A lone histidine marks one end of a site rich in leucines and charged residues on the target, UPF0122 protein GX082_06655 from Eubacteriales. No experiment stands behind the structures or binding outcomes here; all are computed predictions.

Target sequence: MDMKEVVRIGLLMDLYENLLTERQRDIMHQYINEDFSLNEISELTGVTRQAAHDTVKKSIHRLERFEKALGLIKHNDELRQKLKNIKEKLNDAGVRIADKELDELISEI

Starting minibinder sequence: SKYSDEEKNEIVIENMKVFDKLIEQYSNKKIFKKALVVLESIEDYVKDKDKDEFERIREILKIKANQ

In silico complex, binder last:
């Protein structure tokens, strides 16, 4: 799994993890947040490596279905892009702004 | 500057509209504190016709930044 995919799954977890079952959430925290391998998850939870893999895949699929229905990542991305465009326009226009706070705002949403 | 005063005002108004959307969609006071600092930094560019809208957004951000 590449870094872009890991980042996206982390964003999905931040938004939607409370909509997963407790088991799905716990395994996803181990896999994504703790960076445990499927073998390590298997040892920690007592399930087979294949069962841990299936739980991760089902959880990611479920998170993506929530995003398809609710669009929170898409909406946040659109808002962030609007702020970046406004920052560029304000700077180009010579309008003095609180650039640091705007950059921090863009990074936190 | 390559921008007229009207063009600068339009960009400032666009910024205010984006902050209105922030108010509707977020509850994080740190976001609102930073948005307030940014909003106040552009105050001198807000024309009289838009002052009421500017003050409305400022007051909401103040309240949310302190909740």
């Amino acid at each position: 799994m590449d870094m872009k995919e890991v980042v996206r799954i982390g964003l999905l977890m931040d938004l939607y993890e409370n909509l997963l079952t407790e088991r799905q959430r716990d395994i996803m925290h181990q896999y994504i947040n703790e960076d445990f391998s499927l073998n390590e998850i298997s040892e920690l939870t007592g399930v087979t490596r294949q069962a841990a893999h299936d739980t991760v895949k089902k959880s990611i699929h479920r998170l993506e279905r929530f995003e398809k229905a609710l669009g929170l990542i898409k909406h946040n991305d659109e808002l962030r892009q609007k702020l970046k465009n406004i920052k560029e326009k304000l700077n180009d226009a010579g309008v003095r702004i609180a650039d640091k706070e705007l950059d921090e705002l863009i990074s936190e949403i | 500057s390559k921008y007229s005063d009207e063009e600068k005002n339009e960009i400032v108004i666009e910024n205010m509209k984006v902050f209105d959307k922030l108010i509707e969609q977020y509850s994080n006071k740190k976001i609102f504190k930073k948005a307030l600092v940014v909003l106040e930094s552009i105050e001198d560019y807000v024309k009289d016709k838009d002052k009421d809208e500017f003050e409305r957004i400022r007051e909401i951000l103040k309240i949310k930044a302190n909740q």

All mutations are in the 67-residue binder, and residues numbered 75 or higher belong to the target. Each mutant is compared with the parent sequence, the best design so far.

Binder Glu14, in the first helix, rests against target Ile86 and forms a salt bridge with Lys89. Is the Glu14Asp mutant expected to keep, gain or lose binding?

It is likely to lose binding. Aspartate keeps the charge but only grazes Ile86, and it is probably too short to bridge to Lys89.

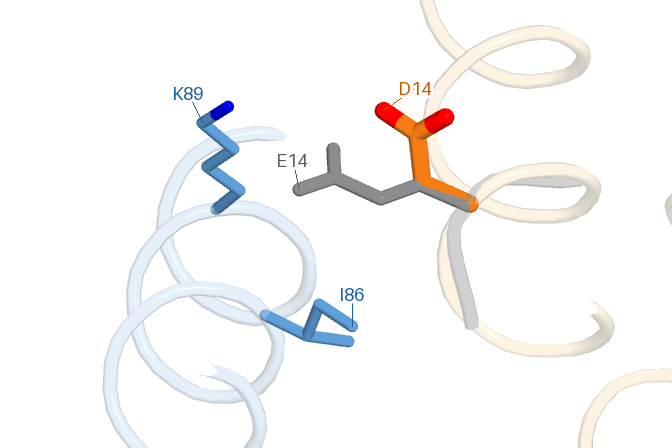
Glu14Asp beside target Ile86 and Lys89, with the old side chain gray, the new one orange and target residues blue. Dashes in these pictures mark polar contacts in a single prediction; a bond that most other predictions lack is treated as absent in the text.

Binder Lys8 touches target Ala93 and Val95, Val18 meets Lys82, Leu83 and Ile86, and Ser41 lies against Ile97 and Ala98, hydrogen-bonding to the latter's backbone. Is Lys8Thr/Val18Gln/Ser41Glu worse at binding than the parent sequence?

Yes, it is predicted to be far worse, with no reliable bound arrangement. Polar glutamine or charged glutamate may suit these nonpolar contacts poorly, but no mutation is isolated.

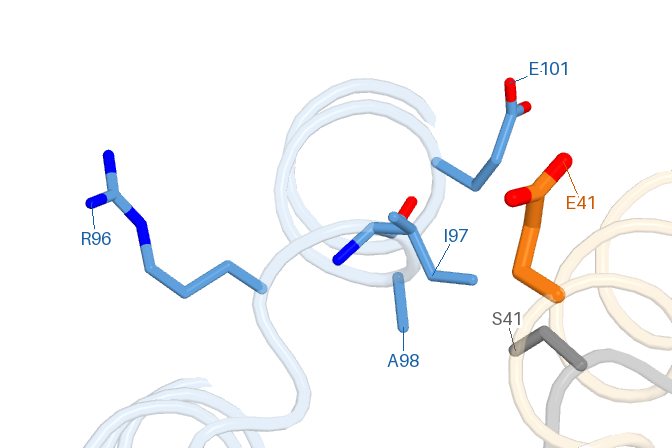
Ser41Glu near target Arg96, Ile97, Ala98 and Glu101.

Binder Asn15, in the first helix, contacts target Ile86. Does Asn15His reduce affinity?

Yes, predicted affinity decreases. The mutant cannot be placed confidently, so a poor fit for the polar ring is only a guess.

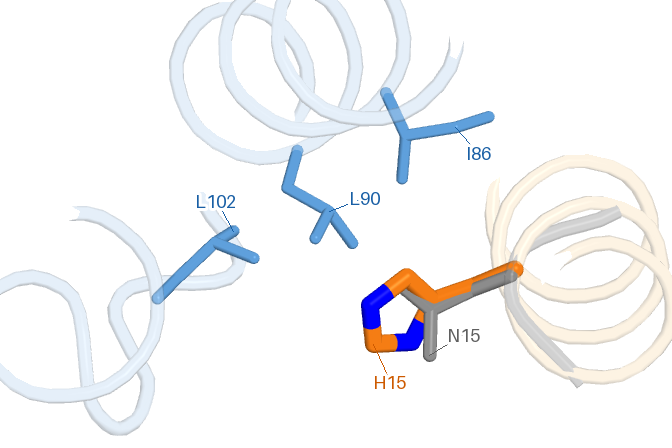
Asn15His near target Ile86, Leu90 and Leu102.

Binder Gln25, ending the first helix, brushes target His75 and Leu79. Does Gln25Glu retain, exceed or fall short of the parent sequence's binding?

It is predicted to exceed it, and is carried forward. Glu25 settles against His75 and hydrogen-bonds to it, plausibly because a carboxylate is a stronger acceptor than an amide. Elsewhere, binder Ile31 trades Ile109 for Glu108, and Lys34 loses its salt bridge to Glu108.

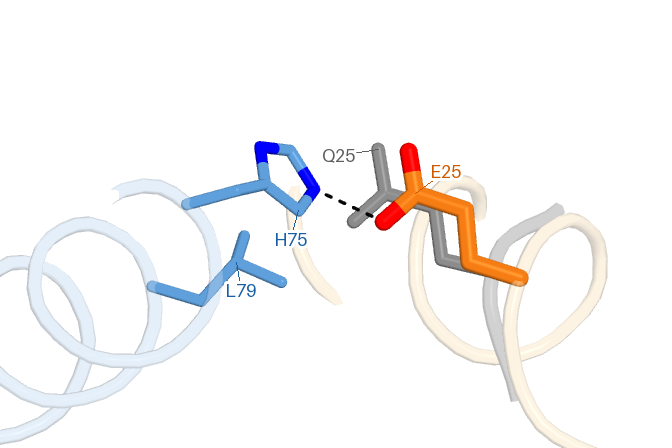
Gln25Glu beside target His75 and Leu79.

Binder Lys8, early in the first helix, lies against target Ala93 and Val95. How does Lys8Arg fare compared with the parent sequence?

It is predicted to fare worse. Arginine keeps both contacts and adds a hydrogen bond to Ala93's backbone, while binder Leu22 replaces Lys21 against Leu79. These contacts do not explain the decline.

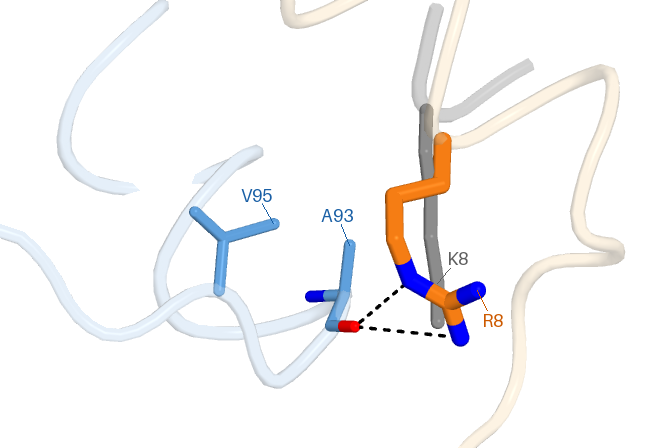
Lys8Arg beside target Ala93 and Val95.

Binder Lys34, in the second helix, touches target Glu104, Leu105 and Glu108. With Lys34Tyr, does the binder become less sticky?

No, it is predicted to become stickier, and the mutation is kept. Tyrosine holds those contacts and also reaches Glu101, while binder Asn28 gains a hydrogen bond to Glu108. The broad ring probably covers this target helix better.

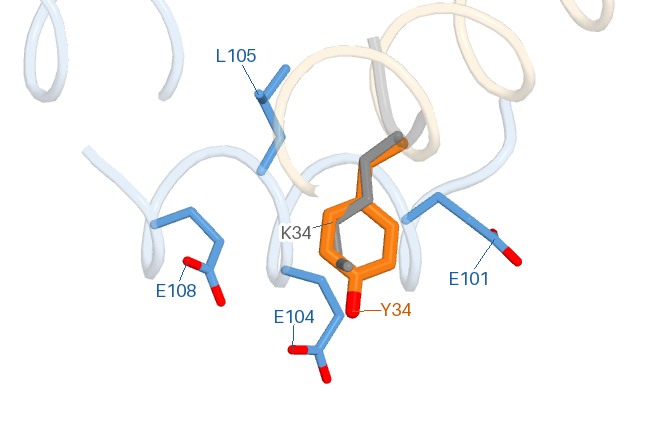
Lys34Tyr beside target Glu101, Glu104, Leu105 and Glu108.

Binder Glu14 still meets target Ile86 and pairs with Lys89. Should Glu14Pro keep, gain or lose binding?

A large loss is expected, and no dependable pose emerges. Proline removes the charge and probably distorts the first helix.

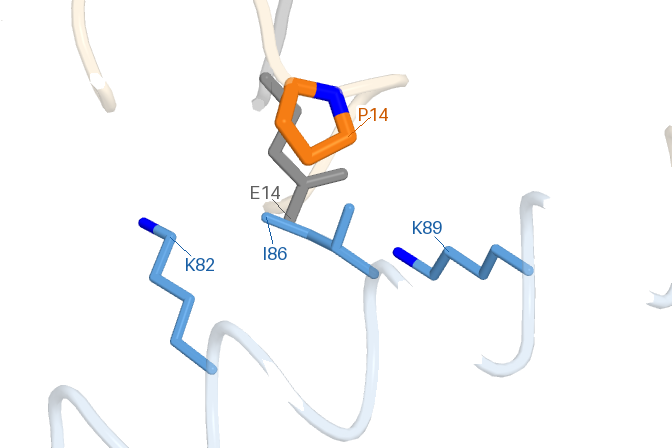
Glu14Pro laid onto the earlier design's pose, near target Lys82, Ile86 and Lys89.

Binder Tyr3, in the opening loop, touches target Asp92 and Ala93, Ile11 meets Lys89 and Leu90, and Glu14 engages Ile86 and Lys89. Is Tyr3Asp/Ile11Ala/Glu14Phe worse at binding than the parent sequence?

Yes, far worse by prediction, and its placement is uncertain. Losing the salt bridge, shrinking a nonpolar side chain and putting an acid near Asp92 could all contribute.

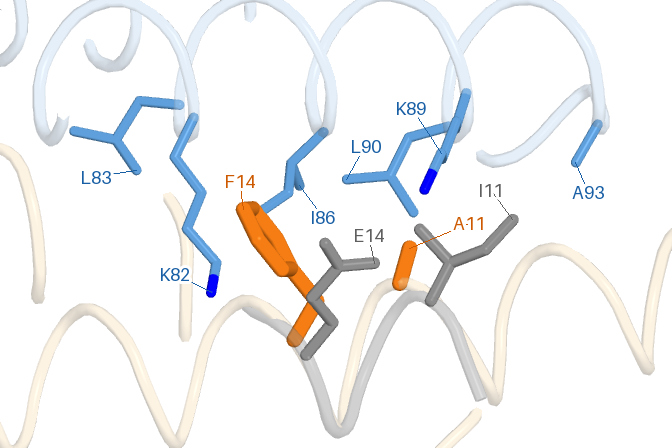
Glu14Phe and Ile11Ala laid onto the earlier design's pose, near target Ile86, Lys89 and Leu90.

Binder Tyr26, in the loop after the first helix, hydrogen-bonds to target Asn76 and leans on Leu79 and Ile109. Does Tyr26Arg reduce affinity?

Yes, computed affinity falls. Arginine finds no lasting partner and the binder shifts, drawing Glu14 and Asn15 off Ile86 while Lys30 pairs with Glu108. That rearrangement may matter more than the missing ring itself.

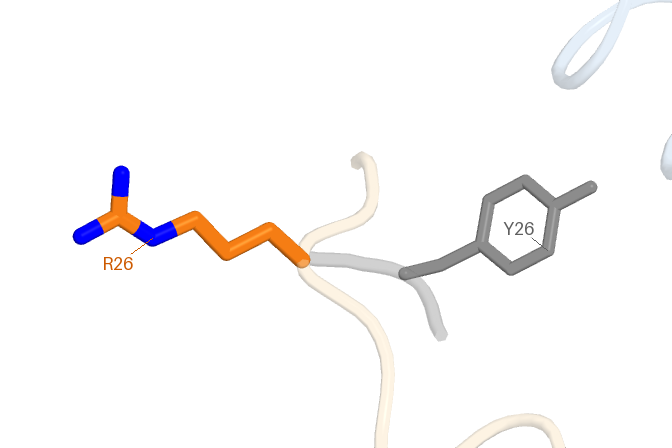
Tyr26Arg, with the old binder laid onto the new pose and no target residue close enough to draw.

At binder Glu14, the partner of target Ile86 and Lys89, does Glu14Arg retain, exceed or fall short of the parent sequence's binding?

It is predicted to fall short. Arginine still touches Ile86 but puts a positive charge beside Lys89, probably turning attraction into repulsion.

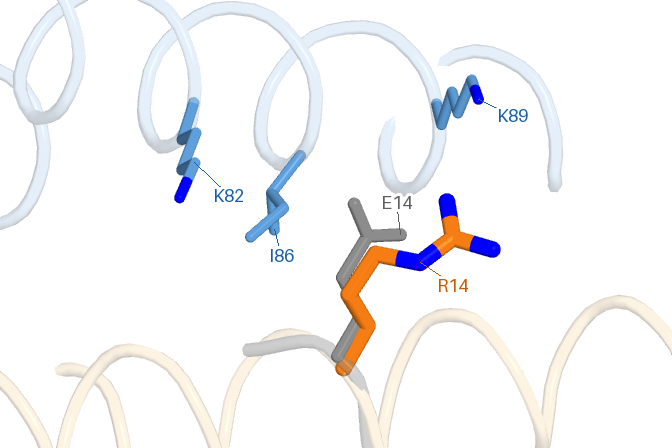
Glu14Arg beside target Lys82, Ile86 and Lys89.

Binder Lys29, early in the second helix, has no consistent contact with the target. How does Lys29Pro fare?

It is expected to fare worse. Proline finds no partner either, but the binder moves, gaining contacts through Lys30 and Ile31 and losing some along the first helix. A constrained backbone may alter how the helices sit.

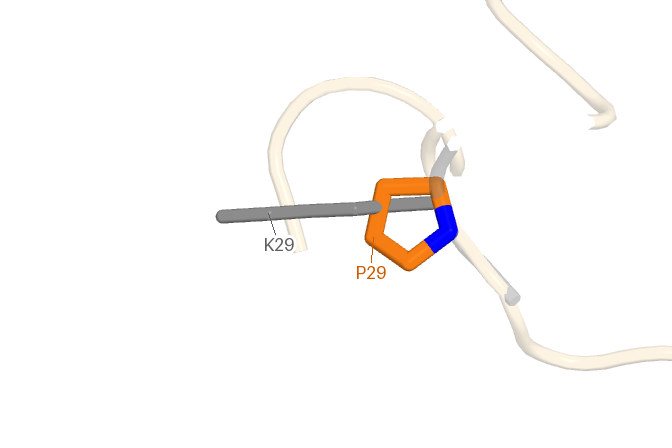
Lys29Pro, with the old binder laid onto the new pose and no target residue close enough to draw.

Binder Tyr3 touches target Asp92 and Ala93, Val18 meets Lys82 and Leu83, and Val37 meets Glu101. With Tyr3Trp/Val18Gln/Val37Lys, does the binder become less sticky?

Yes, it is predicted to be much less sticky, with no trustworthy pose. Val18Gln now appears in two heavy losses, which suggests a need for a nonpolar side chain there without proving it.

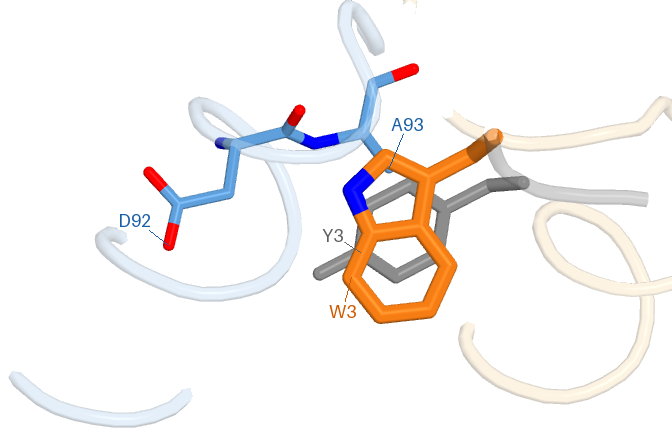
Tyr3Trp near target Asp92 and Ala93.

Binder Ile11 contacts target Lys89 and Leu90, Glu25 bonds to His75, and Tyr34 spans Glu101, Glu104, Leu105 and Glu108. Is Ile11Leu/Glu25Gln/Tyr34Lys expected to keep, gain or lose binding?

It is likely to lose binding. Leucine keeps isoleucine's contacts and Lys34 bridges to Glu108, but the His75 hydrogen bond disappears, as do the Asn28 bond to Glu108 and the Glu14 bridge to Lys89. Undoing two earlier gains is the probable cause.

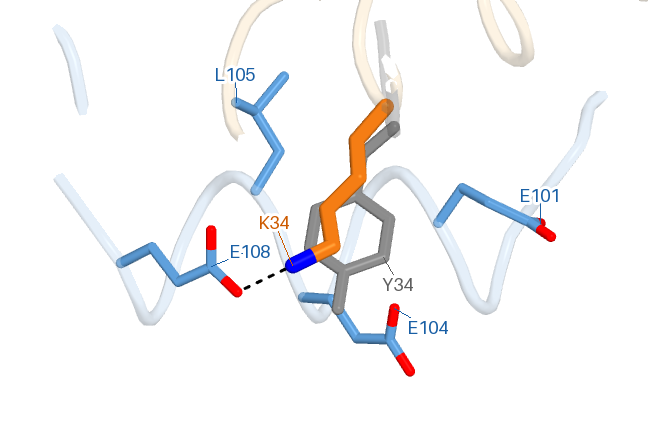
Tyr34Lys beside target Glu101, Glu104, Leu105 and Glu108.

Binder Asn15 touches target Ile86, Tyr26 engages Asn76, Leu79 and Ile109, and Val37 meets Glu101. Is Asn15Leu/Tyr26Phe/Val37Ile worse at binding than the parent sequence?

No, it is predicted to be better, and all three mutations are carried forward. The partners stay the same, except that phenylalanine gives up the Asn76 hydrogen bond. Better nonpolar packing may explain the gain, though no single mutation can be credited.

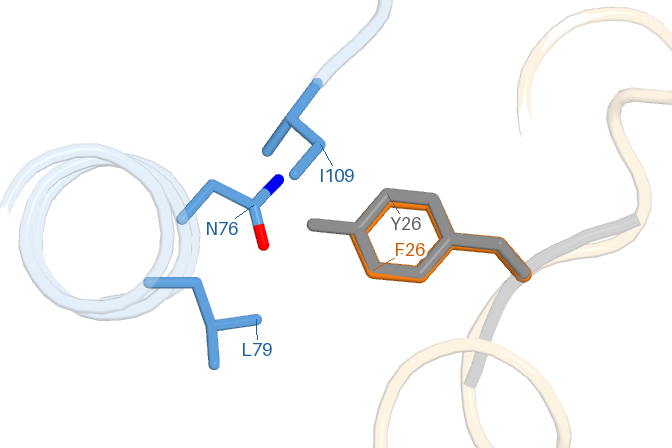
Tyr26Phe beside target Asn76, Leu79 and Ile109.

Binder Ile11 meets target Lys89 and Leu90, Phe26 rests on Leu79 and Ile109, and Lys64, in the third helix, has no stable target contact. Does Ile11Ala/Phe26Lys/Lys64Arg reduce affinity?

No, predicted affinity seems steady, and the parent sequence stays. Ala11 keeps both partners, Lys26 hydrogen-bonds to Asn76, and Arg64 remains unengaged. The new bond and binder Ile31's return to Ile109 may offset the loss of the ring and of Tyr45's bond to the Arg96 backbone.

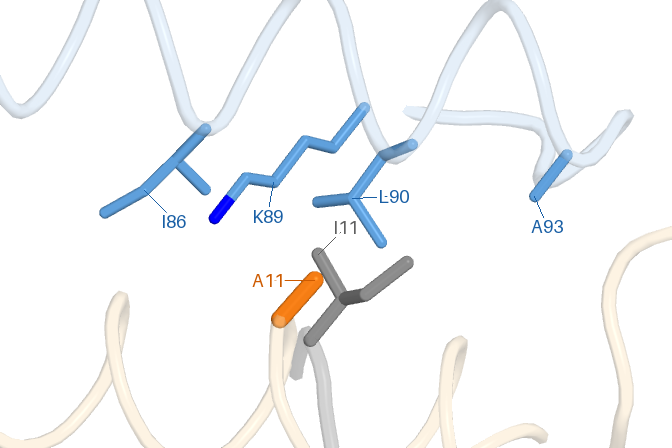
Ile11Ala near target Ile86, Lys89, Leu90 and Ala93.

Binder Leu15 sits against target Ile86. Does Leu15Pro retain, exceed or fall short of the parent sequence's binding?

It is predicted to fall far short. Proline still touches Ile86, but binder Lys8 leaves Ala93 and Val95, and Ser41 leaves Ile97. Lacking a backbone amide hydrogen, proline probably disrupts the first helix.

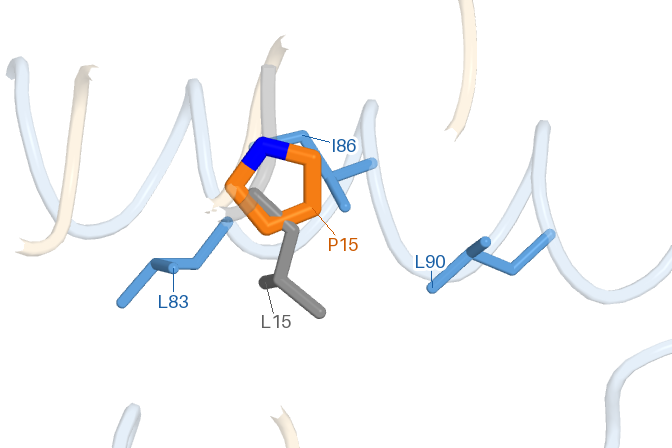
Leu15Pro near target Leu83, Ile86 and Leu90.

The best design overall carries Asn15Leu/Gln25Glu/Tyr26Phe/Lys34Tyr/Val37Ile. It is predicted to bind far better than the starting design, through a confidently modelled interface.

Final sequence: SKYSDEEKNEIVIELMKVFDKLIEEFSNKKIFKYALIVLESIEDYVKDKDKDEFERIREILKIKANQ

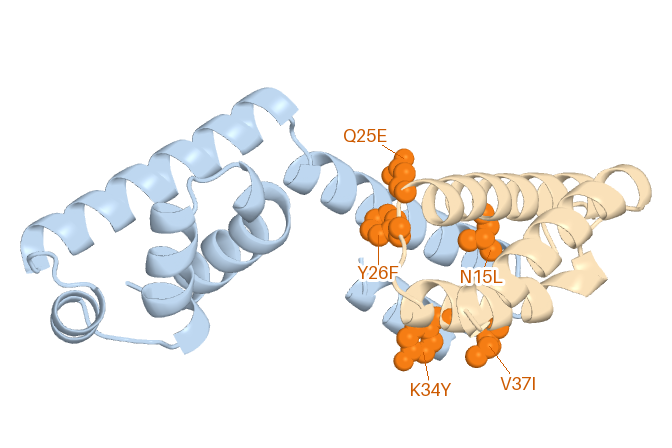
The final complex, with the target pale blue, the binder pale orange and side chains that differ from the start as orange spheres.

Against this target, the predictions favor two binder helices with a nonpolar face and well-placed acids. On the first, glutamate at 14 pairs with target Lys89 and glutamate at 25 bonds to His75, while Leu15, Val18 and the loop's Phe26 cover Ile86, Leu83 and Leu79. On the second, tyrosine at 34 spans target Glu101 to Glu108, Ile37 and Val38 add packing, and Ser41 and Tyr45 hydrogen-bond to the target's loop backbone. Binder Phe19, Leu22 and Ile31 gather around target Leu105.

Binder positions 11 and 26 show some latitude, accepting alanine and lysine in one combination. The predictions disfavor proline at 14, 15 or 29, a shorter or positive side chain at 14, histidine at 15, arginine at 8 or 26 and, less certainly, glutamine at 18.